# Nanobody edits at a helical site on a prophage regulatory protein

The site on this prophage regulatory protein, from an unclassified Nitrosomonas, poses a problem of mixed chemistry. Its helices and nearby loops expose leucine, valine, isoleucine and aromatic side chains among charged and polar ones, so a binder has to cover nonpolar surface without leaving polar groups buried and unpaired. All structures and binding effects described here, however plausible, were computed and never measured.

Target sequence: MSLSTAVTPQHHQHTQPSERLLTIAEVAASVGFKSSSIYLKIQQGTFPKPLKIGTASRWRESEVQAWIKKQIQGGA

Starting nanobody: QVQLVESGGGLVQAGDSLRLSCAASGRTVIFYTMGWFRQAPGKERERVASINDIEGSTDYADSVKGRFTISRDNAKRTLYLQMNTLKPEDTAVYYCAAKVFMGKEYWGQGTQVTVSS

Predicted complex (target, then binder):
């Protein structure tokens, strides 16, 4: 199985200090969108896909921060 | 769901130092910007210092530059304000505030700082 597929954009490894995993509720609260909007953005390829840990979906805090930074830089 | 709680205020003499802390509790969220504000009796609330970890910037009001330092402890989810060389005109209620990207602003209830001459 290739790790370069559906889960996330290319990640550097889990060596970052203070990395937290966020639930969908925490992601939605952090970016100011409803959960349904987050999933739509994922479907459209405009938001990071979650990590799958068993049946749970989680997002790395650093990936969500990077997404926010891109929105600011893209003049949004 | 998210609460900000300030601590470290008190009564001090002019020239003293004081360190304010602001702890975030409740739901984990990513704050886009955090800052300290103050309001003296009969005055408008003013920004003292702010920090934006995503853009990597800090900003200070002219009246506190060189005396106050804002910092963050990521591991403890705590914002600090180190206040050196305090003056009576620094007397105010100090508020912690934090803002998420496209969403809510959160405010603490404030901590009193009184600087006697």

Numbering is sequential along each chain and follows no antibody scheme. Edited positions always belong to the nanobody, whose binding loops are CDR1, CDR2 and CDR3. Each trial was compared with the parent sequence, the best design up to that point.

## The edges of the interface

Trial 1 combined Y to R at position 32 in CDR1 with G to L at position 103 in CDR3. Y32 had rested on target I72, while G103 grazed target G32. The variant was predicted to bind much more weakly and was discarded. It had no reliable pose, so a charge beside isoleucine and added bulk in CDR3 both remained possible causes.

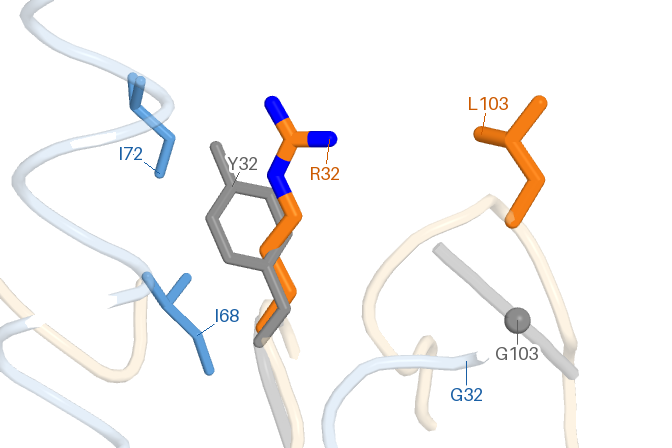
Y to R at 32 and G to L at 103 on the parent's pose, with old side chains gray, new ones orange and target G32, I68 and I72 blue. Dashes in these pictures mark polar contacts in a single prediction; the discussion ignores those that don't recur across predictions.

Trial 2 changed R to M at position 27 in CDR1, where arginine had lain against target E26. The predicted effect was positive, and the variant became the parent sequence. M27 touched target A25 as well as E26. Binder T28 and N74 gained backbone hydrogen bonds to target E26 and R20, respectively, and binder R77 no longer sat close to the like charge of R20. A flexible, uncharged chain may have let the loop settle better.

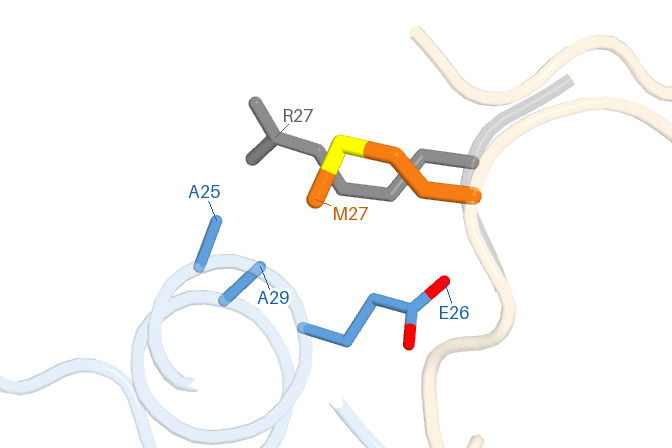
R to M at 27, beside target A25, E26 and A29.

Trial 3 made two CDR3 edits, V to Q at position 100 and M to S at position 102. V100 had lightly touched target A29 and S30, and M102 target V31 and G32. The pair was predicted to impair binding severely and was dropped. No dependable pose emerged, and such light contacts did not explain the loss.

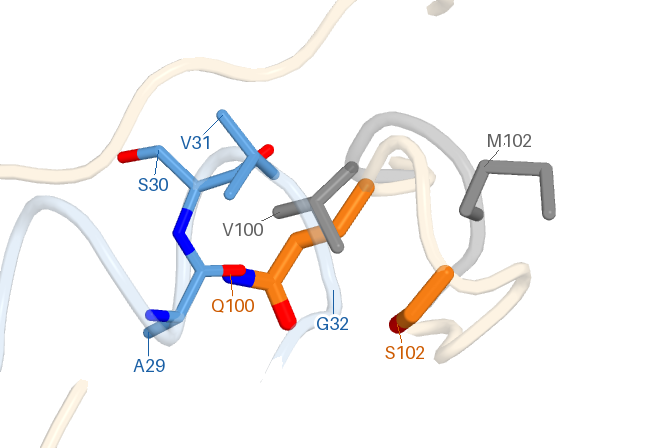
V to Q at 100 and M to S at 102 on the parent's pose, near target A29, S30, V31 and G32.

Trial 4 changed E to D at position 55 in CDR2, where glutamate had just reached target I72. This variant was expected to be a weaker binder and was not kept. D55 made no lasting target contact, although binder I54 now met I72. With charge unchanged, shorter reach was a plausible cause.

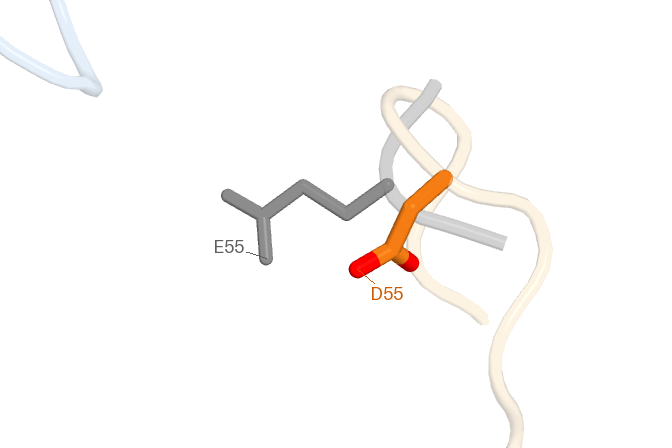
E to D at 55, with the parent laid onto the new pose and no target residue close enough to draw.

## CDR1 and the target surface around L22 and V64

Trial 5 paired I to A at position 30 in CDR1 with G to P at position 103. I30 had nestled among target L22, S30, E61, V64 and Q65, with a backbone hydrogen bond to S30; G103 had skimmed target G32. The predicted effect was strongly negative, and the parent sequence stood. The variant could not be placed with confidence. Alanine may have left a gap, or proline may have distorted CDR3.

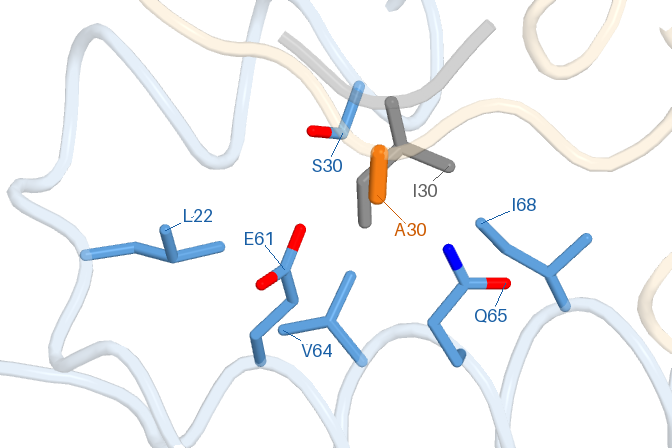
I to A at 30, among target L22, S30, E61, V64, Q65 and I68.

Trial 6 changed I to Y at position 30 alone, within that same cluster of target residues. It was predicted to impair binding greatly and was rejected. Y30 kept the hydrogen bond but lay against target Q65 and I68, abandoning L22, E61 and V64, while binder I54 picked up target Q73. The ring apparently did not fit where isoleucine had.

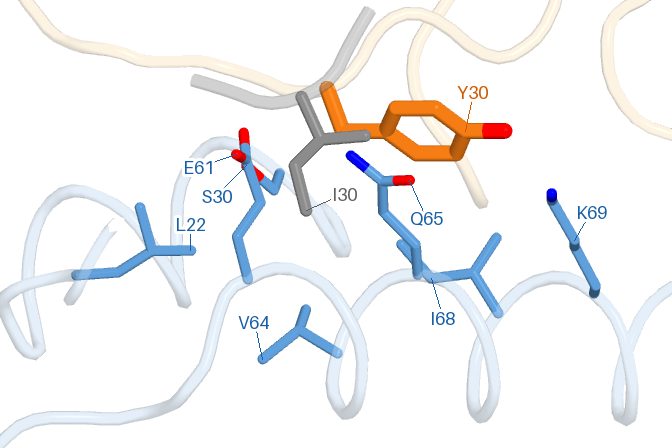
I to Y at 30, with target L22, S30, E61, V64, Q65, I68 and K69.

Trial 7 put a different ring into the cluster, with I to F at position 30. The variant was expected to be a far weaker binder, so I30 stayed. F30 retained most of the contacts, touching target I68 in place of Q65. However, backbone hydrogen bonds were lost from binder T28 to target E26 and from binder N74 and A75 to target R20. Even without a hydroxyl, a ring seemed to displace the surrounding backbone.

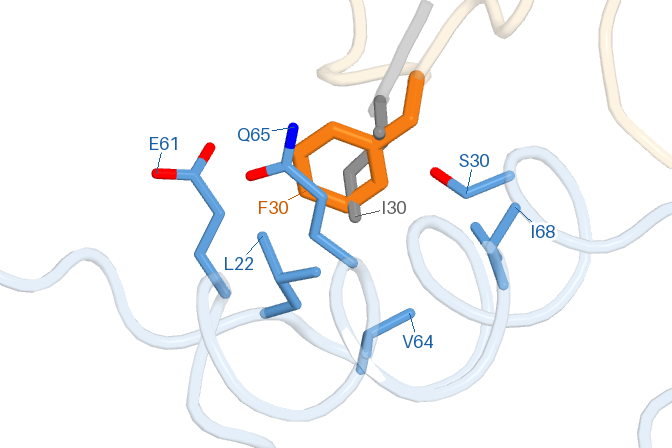
I to F at 30, among target L22, S30, E61, V64, Q65 and I68.

## CDR2, CDR3 and the target helix bearing I68

Trial 8 combined I to F at position 54 in CDR2 with M to R at position 102. I54 had leaned on target I68 and K69, and M102 had brushed target V31 and G32. The variant was predicted to bind more tightly and became the parent sequence. F54 spread across target Q65, I68, K69 and I72, and R102 lay against target F33. The broad ring probably covered more helix, and arginine can pair favorably with an aromatic face, but neither edit was tested alone.

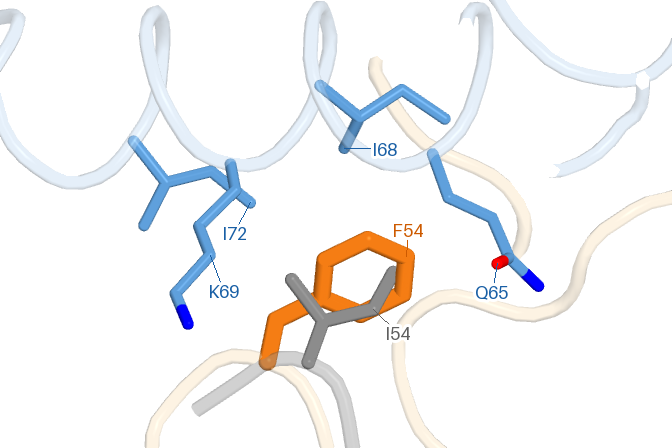
I to F at 54, against target Q65, I68, K69 and I72.

Trial 9 made T to K at position 28 in CDR1 and F to M at position 101 in CDR3. T28 had touched target L22 and hydrogen-bonded through backbone to E26. F101 had contacted target V31, W67, I68, Q71 and I72, with a backbone hydrogen bond to S30. The predicted effect was sharply negative, and both edits were dropped. No trustworthy pose remained. Methionine may have filled the ring's place poorly, or lysine may have been repelled by target R20.

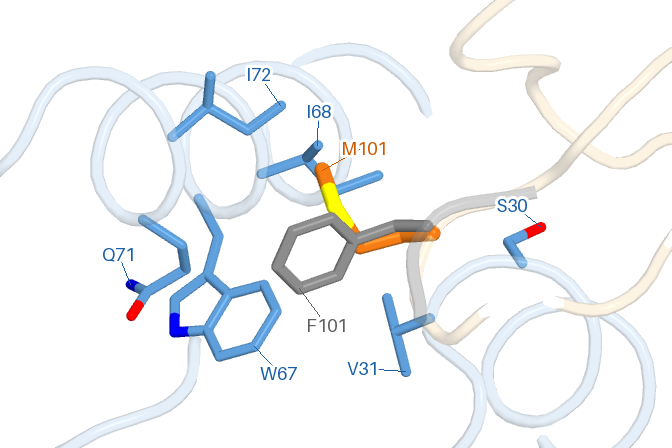
F to M at 101 on the parent's pose, with target S30, V31, W67, I68, Q71 and I72.

Trial 10 joined Y to L at position 32 with F to N at position 101. Both rings had touched target I72, and F101 also the patch around W67. The variant was expected to be a much weaker binder and was set aside. Its placement was uncertain, though a small polar amide seemed ill suited to that largely nonpolar patch.

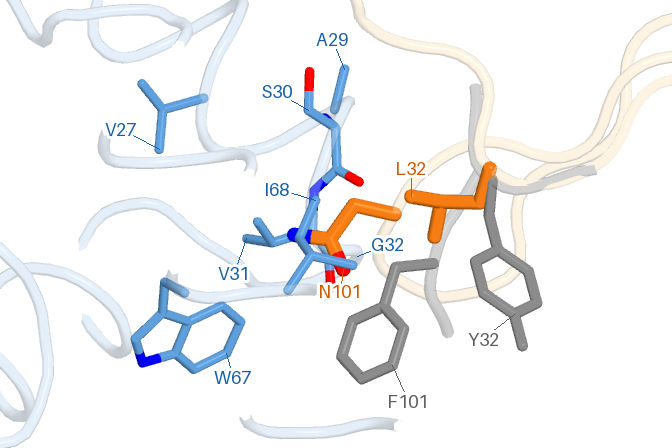
Y to L at 32 and F to N at 101 on the parent's pose, near target V31, W67 and I68.

Trial 11 changed F to K at position 54, where the ring had covered target Q65, I68, K69 and I72. Binding was predicted to be far weaker, and F54 was retained. No credible pose was found. Lysine presumably gave up nonpolar coverage while bringing a like charge toward K69.

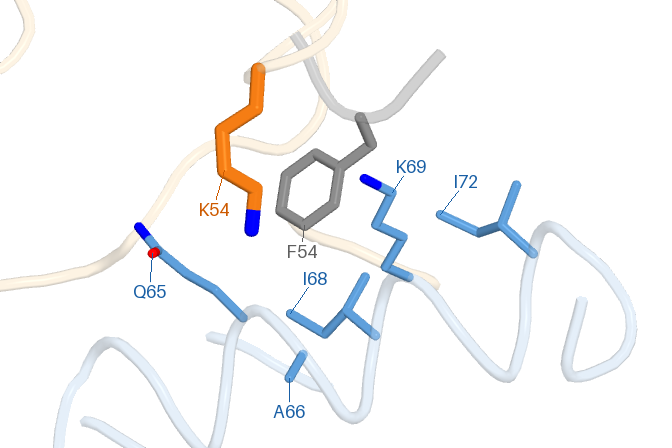
F to K at 54 on the parent's pose, beside target Q65, I68, K69 and I72.

Trial 12 combined V to E at position 100 with R to F at position 102, which had rested on target S30 and F33, respectively. These edits were predicted to impair binding heavily and were discarded. Without a reliable pose, the cost of placing a carboxylate near the interface could not be separated from that of losing arginine.

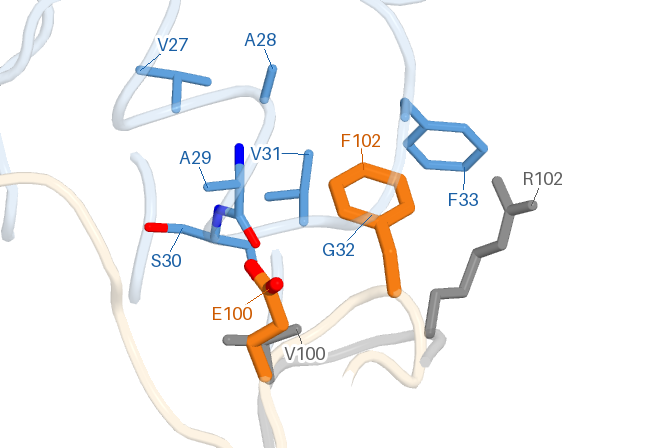
V to E at 100 and R to F at 102 on the parent's pose, near target S30, V31, G32 and F33.

Trial 13 changed F to L at position 54, again replacing the ring that spanned the helix from target Q65 to I72. The predicted effect was negative, and the parent sequence stood. L54 kept target K69 and I72 but lost Q65 and I68, suggesting that breadth mattered as well as nonpolar character.

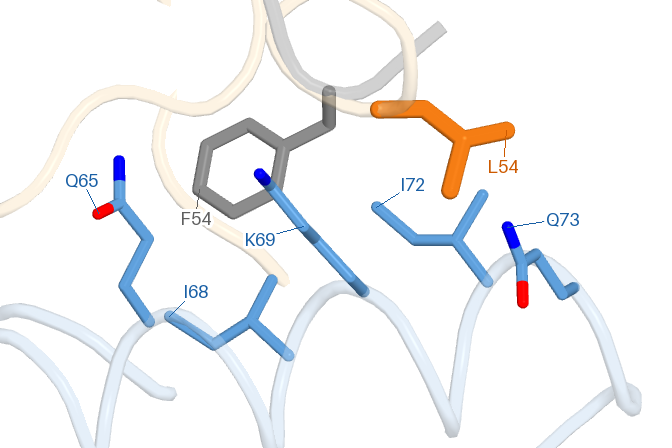
F to L at 54, with target Q65, I68, K69, I72 and Q73.

## The flanks near target R20, S30 and I72

Trial 14 paired T to G at position 28 with E to R at position 55. T28 had contacted target L22 and E26, while E55 only grazed target I72. The variant was expected to be a stronger binder and became the parent sequence. G28 formed backbone hydrogen bonds to both target R20 and E26, and R55 settled against I72. Target I68 gained contact with binder Y32 and lost it with binder I30. Glycine's flexibility and arginine's reach could each have contributed.

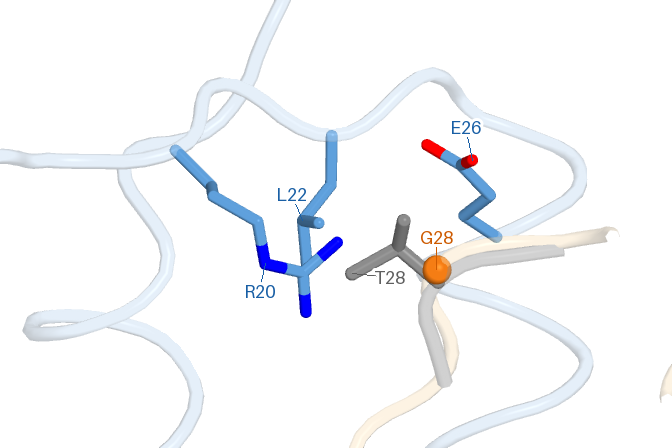
T to G at 28, near target R20, L22 and E26.

Trial 15 made G to T at position 28 and V to T at position 100. G28 had hydrogen-bonded to target R20 and E26, and V100 had touched target S30. The variant was predicted to bind far more weakly and was dropped. It had no dependable pose. Because earlier parents had accommodated T28, suspicion fell more on the new hydroxyl at 100, though this was not isolated.

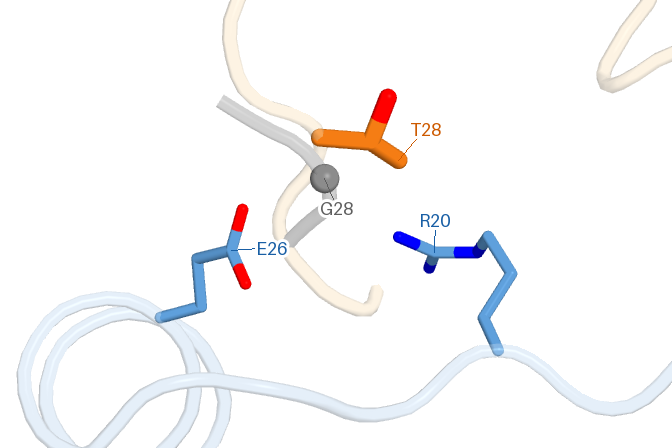
G to T at 28 on the parent's pose, near target R20 and E26.

Trial 16 changed R to H at position 55, where arginine had lain along target I72. The edit was predicted to impair binding, so R55 stayed. H55 scarcely reached I72, and contacts were lost between binder Y32 and target I68 and between binder R77 and target R20. As with aspartate, a shorter side chain seemed to serve less well.

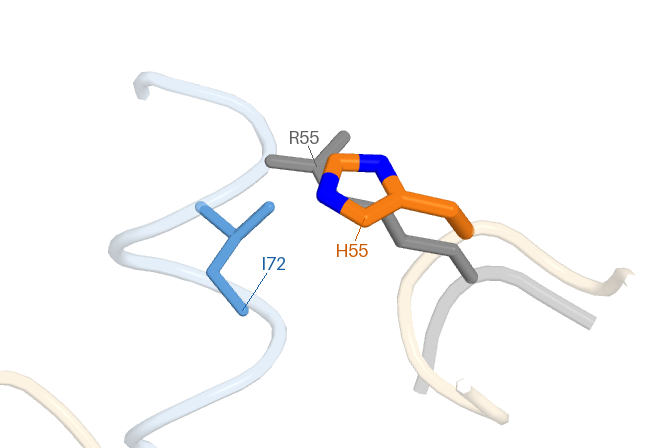
R to H at 55, beside target I72, with the parent laid onto the new pose.

Trial 17 combined V to T at position 100 with F to Y at position 101. V100 had touched target S30, while F101 had occupied the patch around target W67, with backbone hydrogen bonds to S30 and G32. The predicted effect was strongly negative, and neither edit was kept. The pose was unresolved. Each edit introduced a hydroxyl, which can be costly to bury without a partner.

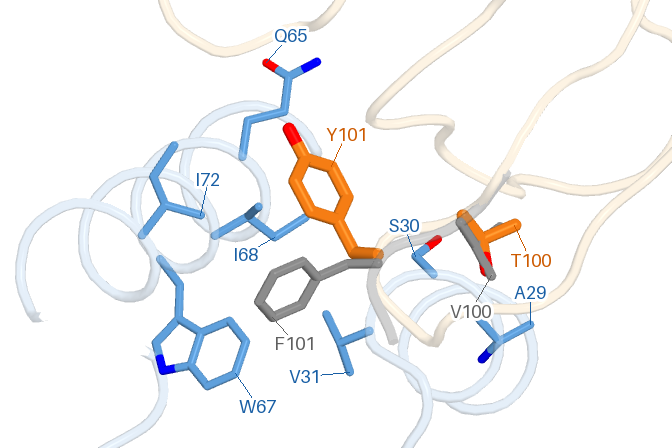
V to T at 100 and F to Y at 101 on the parent's pose, near target S30, V31, W67, I68 and I72.

Trial 18 made M to F at position 27 and R to S at position 55. M27 had contacted target A25 and E26, and R55 target I72. The variant was expected to be a much weaker binder and was rejected. F27 added target A29, as did binder V29, and binder I30 regained target I68. However, S55 made no stable contact, G28 lost its bond to target R20, and Y32 left I68. The added contacts apparently did not offset these losses.

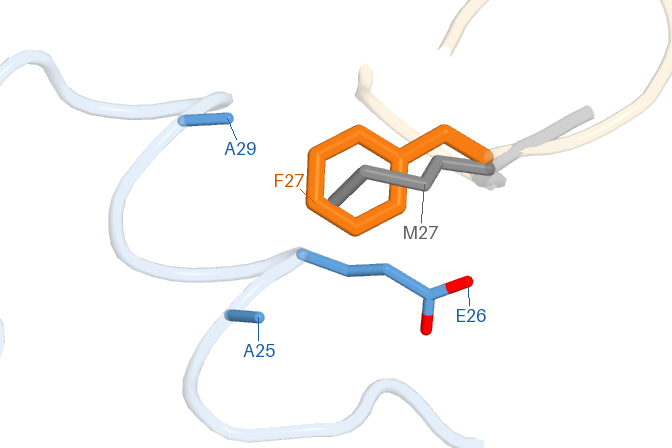
M to F at 27, beside target A25, E26 and A29.

Trial 19 paired V to R at position 100 with R to K at position 102, replacing the partners of target S30 and F33. The variant was predicted to bind much more weakly and was discarded. No reliable pose was obtained. Arginine may have been too large at 100, or lysine a poorer partner for the F33 ring.

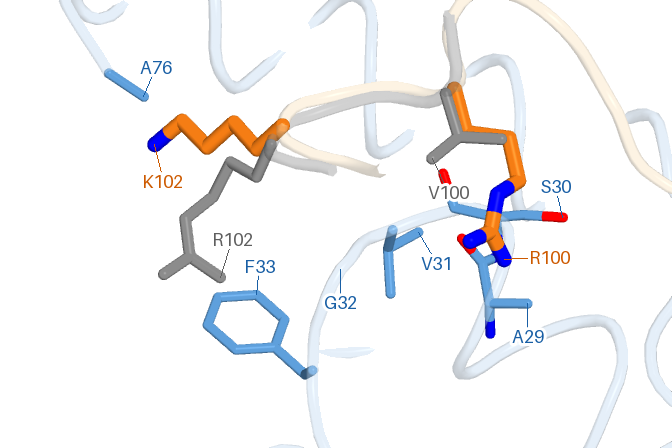
V to R at 100 and R to K at 102 on the parent's pose, near target S30, V31, G32 and F33.

## The complete interface

The best design came from trial 14 and carried M27, G28, F54, R55 and R102. It was predicted to bind far more tightly than the starting nanobody, with a confidently modelled interface, although binder R77 again lay near the like charge of target R20.

Final nanobody: QVQLVESGGGLVQAGDSLRLSCAASGMGVIFYTMGWFRQAPGKERERVASINDFRGSTDYADSVKGRFTISRDNAKRTLYLQMNTLKPEDTAVYYCAAKVFRGKEYWGQGTQVTVSS

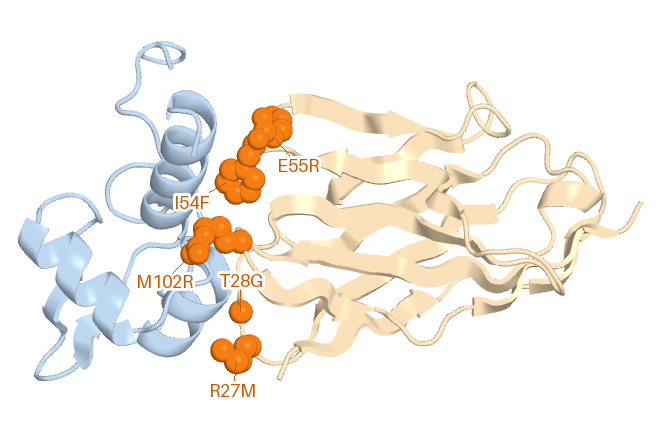
The final complex, with the target pale blue, the binder pale orange and side chains that differ from the start as orange spheres.

The predictions favored a nonpolar core built on binder I30, F54 and F101. Position 30 suited a branched aliphatic side chain against target L22 and V64, and position 54 a broad ring across target Q65, I68 and K69. F101 covered target V31, W67, I68 and I72, supported by Y32 and V100. Every variant altering one of these last three fared much worse, but always with two edits present, so their individual requirements remained less certain.

Around this core, the predictions favored methionine at 27 against target A25 and E26, and the long arginine at 55 against target I72. Glycine at 28, bonding to target R20 and E26, and arginine at 102, against target F33, each entered with another edit and had only shared credit. The predictions argued against rings at 30, lysine or leucine at 54 and short side chains at 55, and more tentatively against polar or charged replacements at 100 and 101.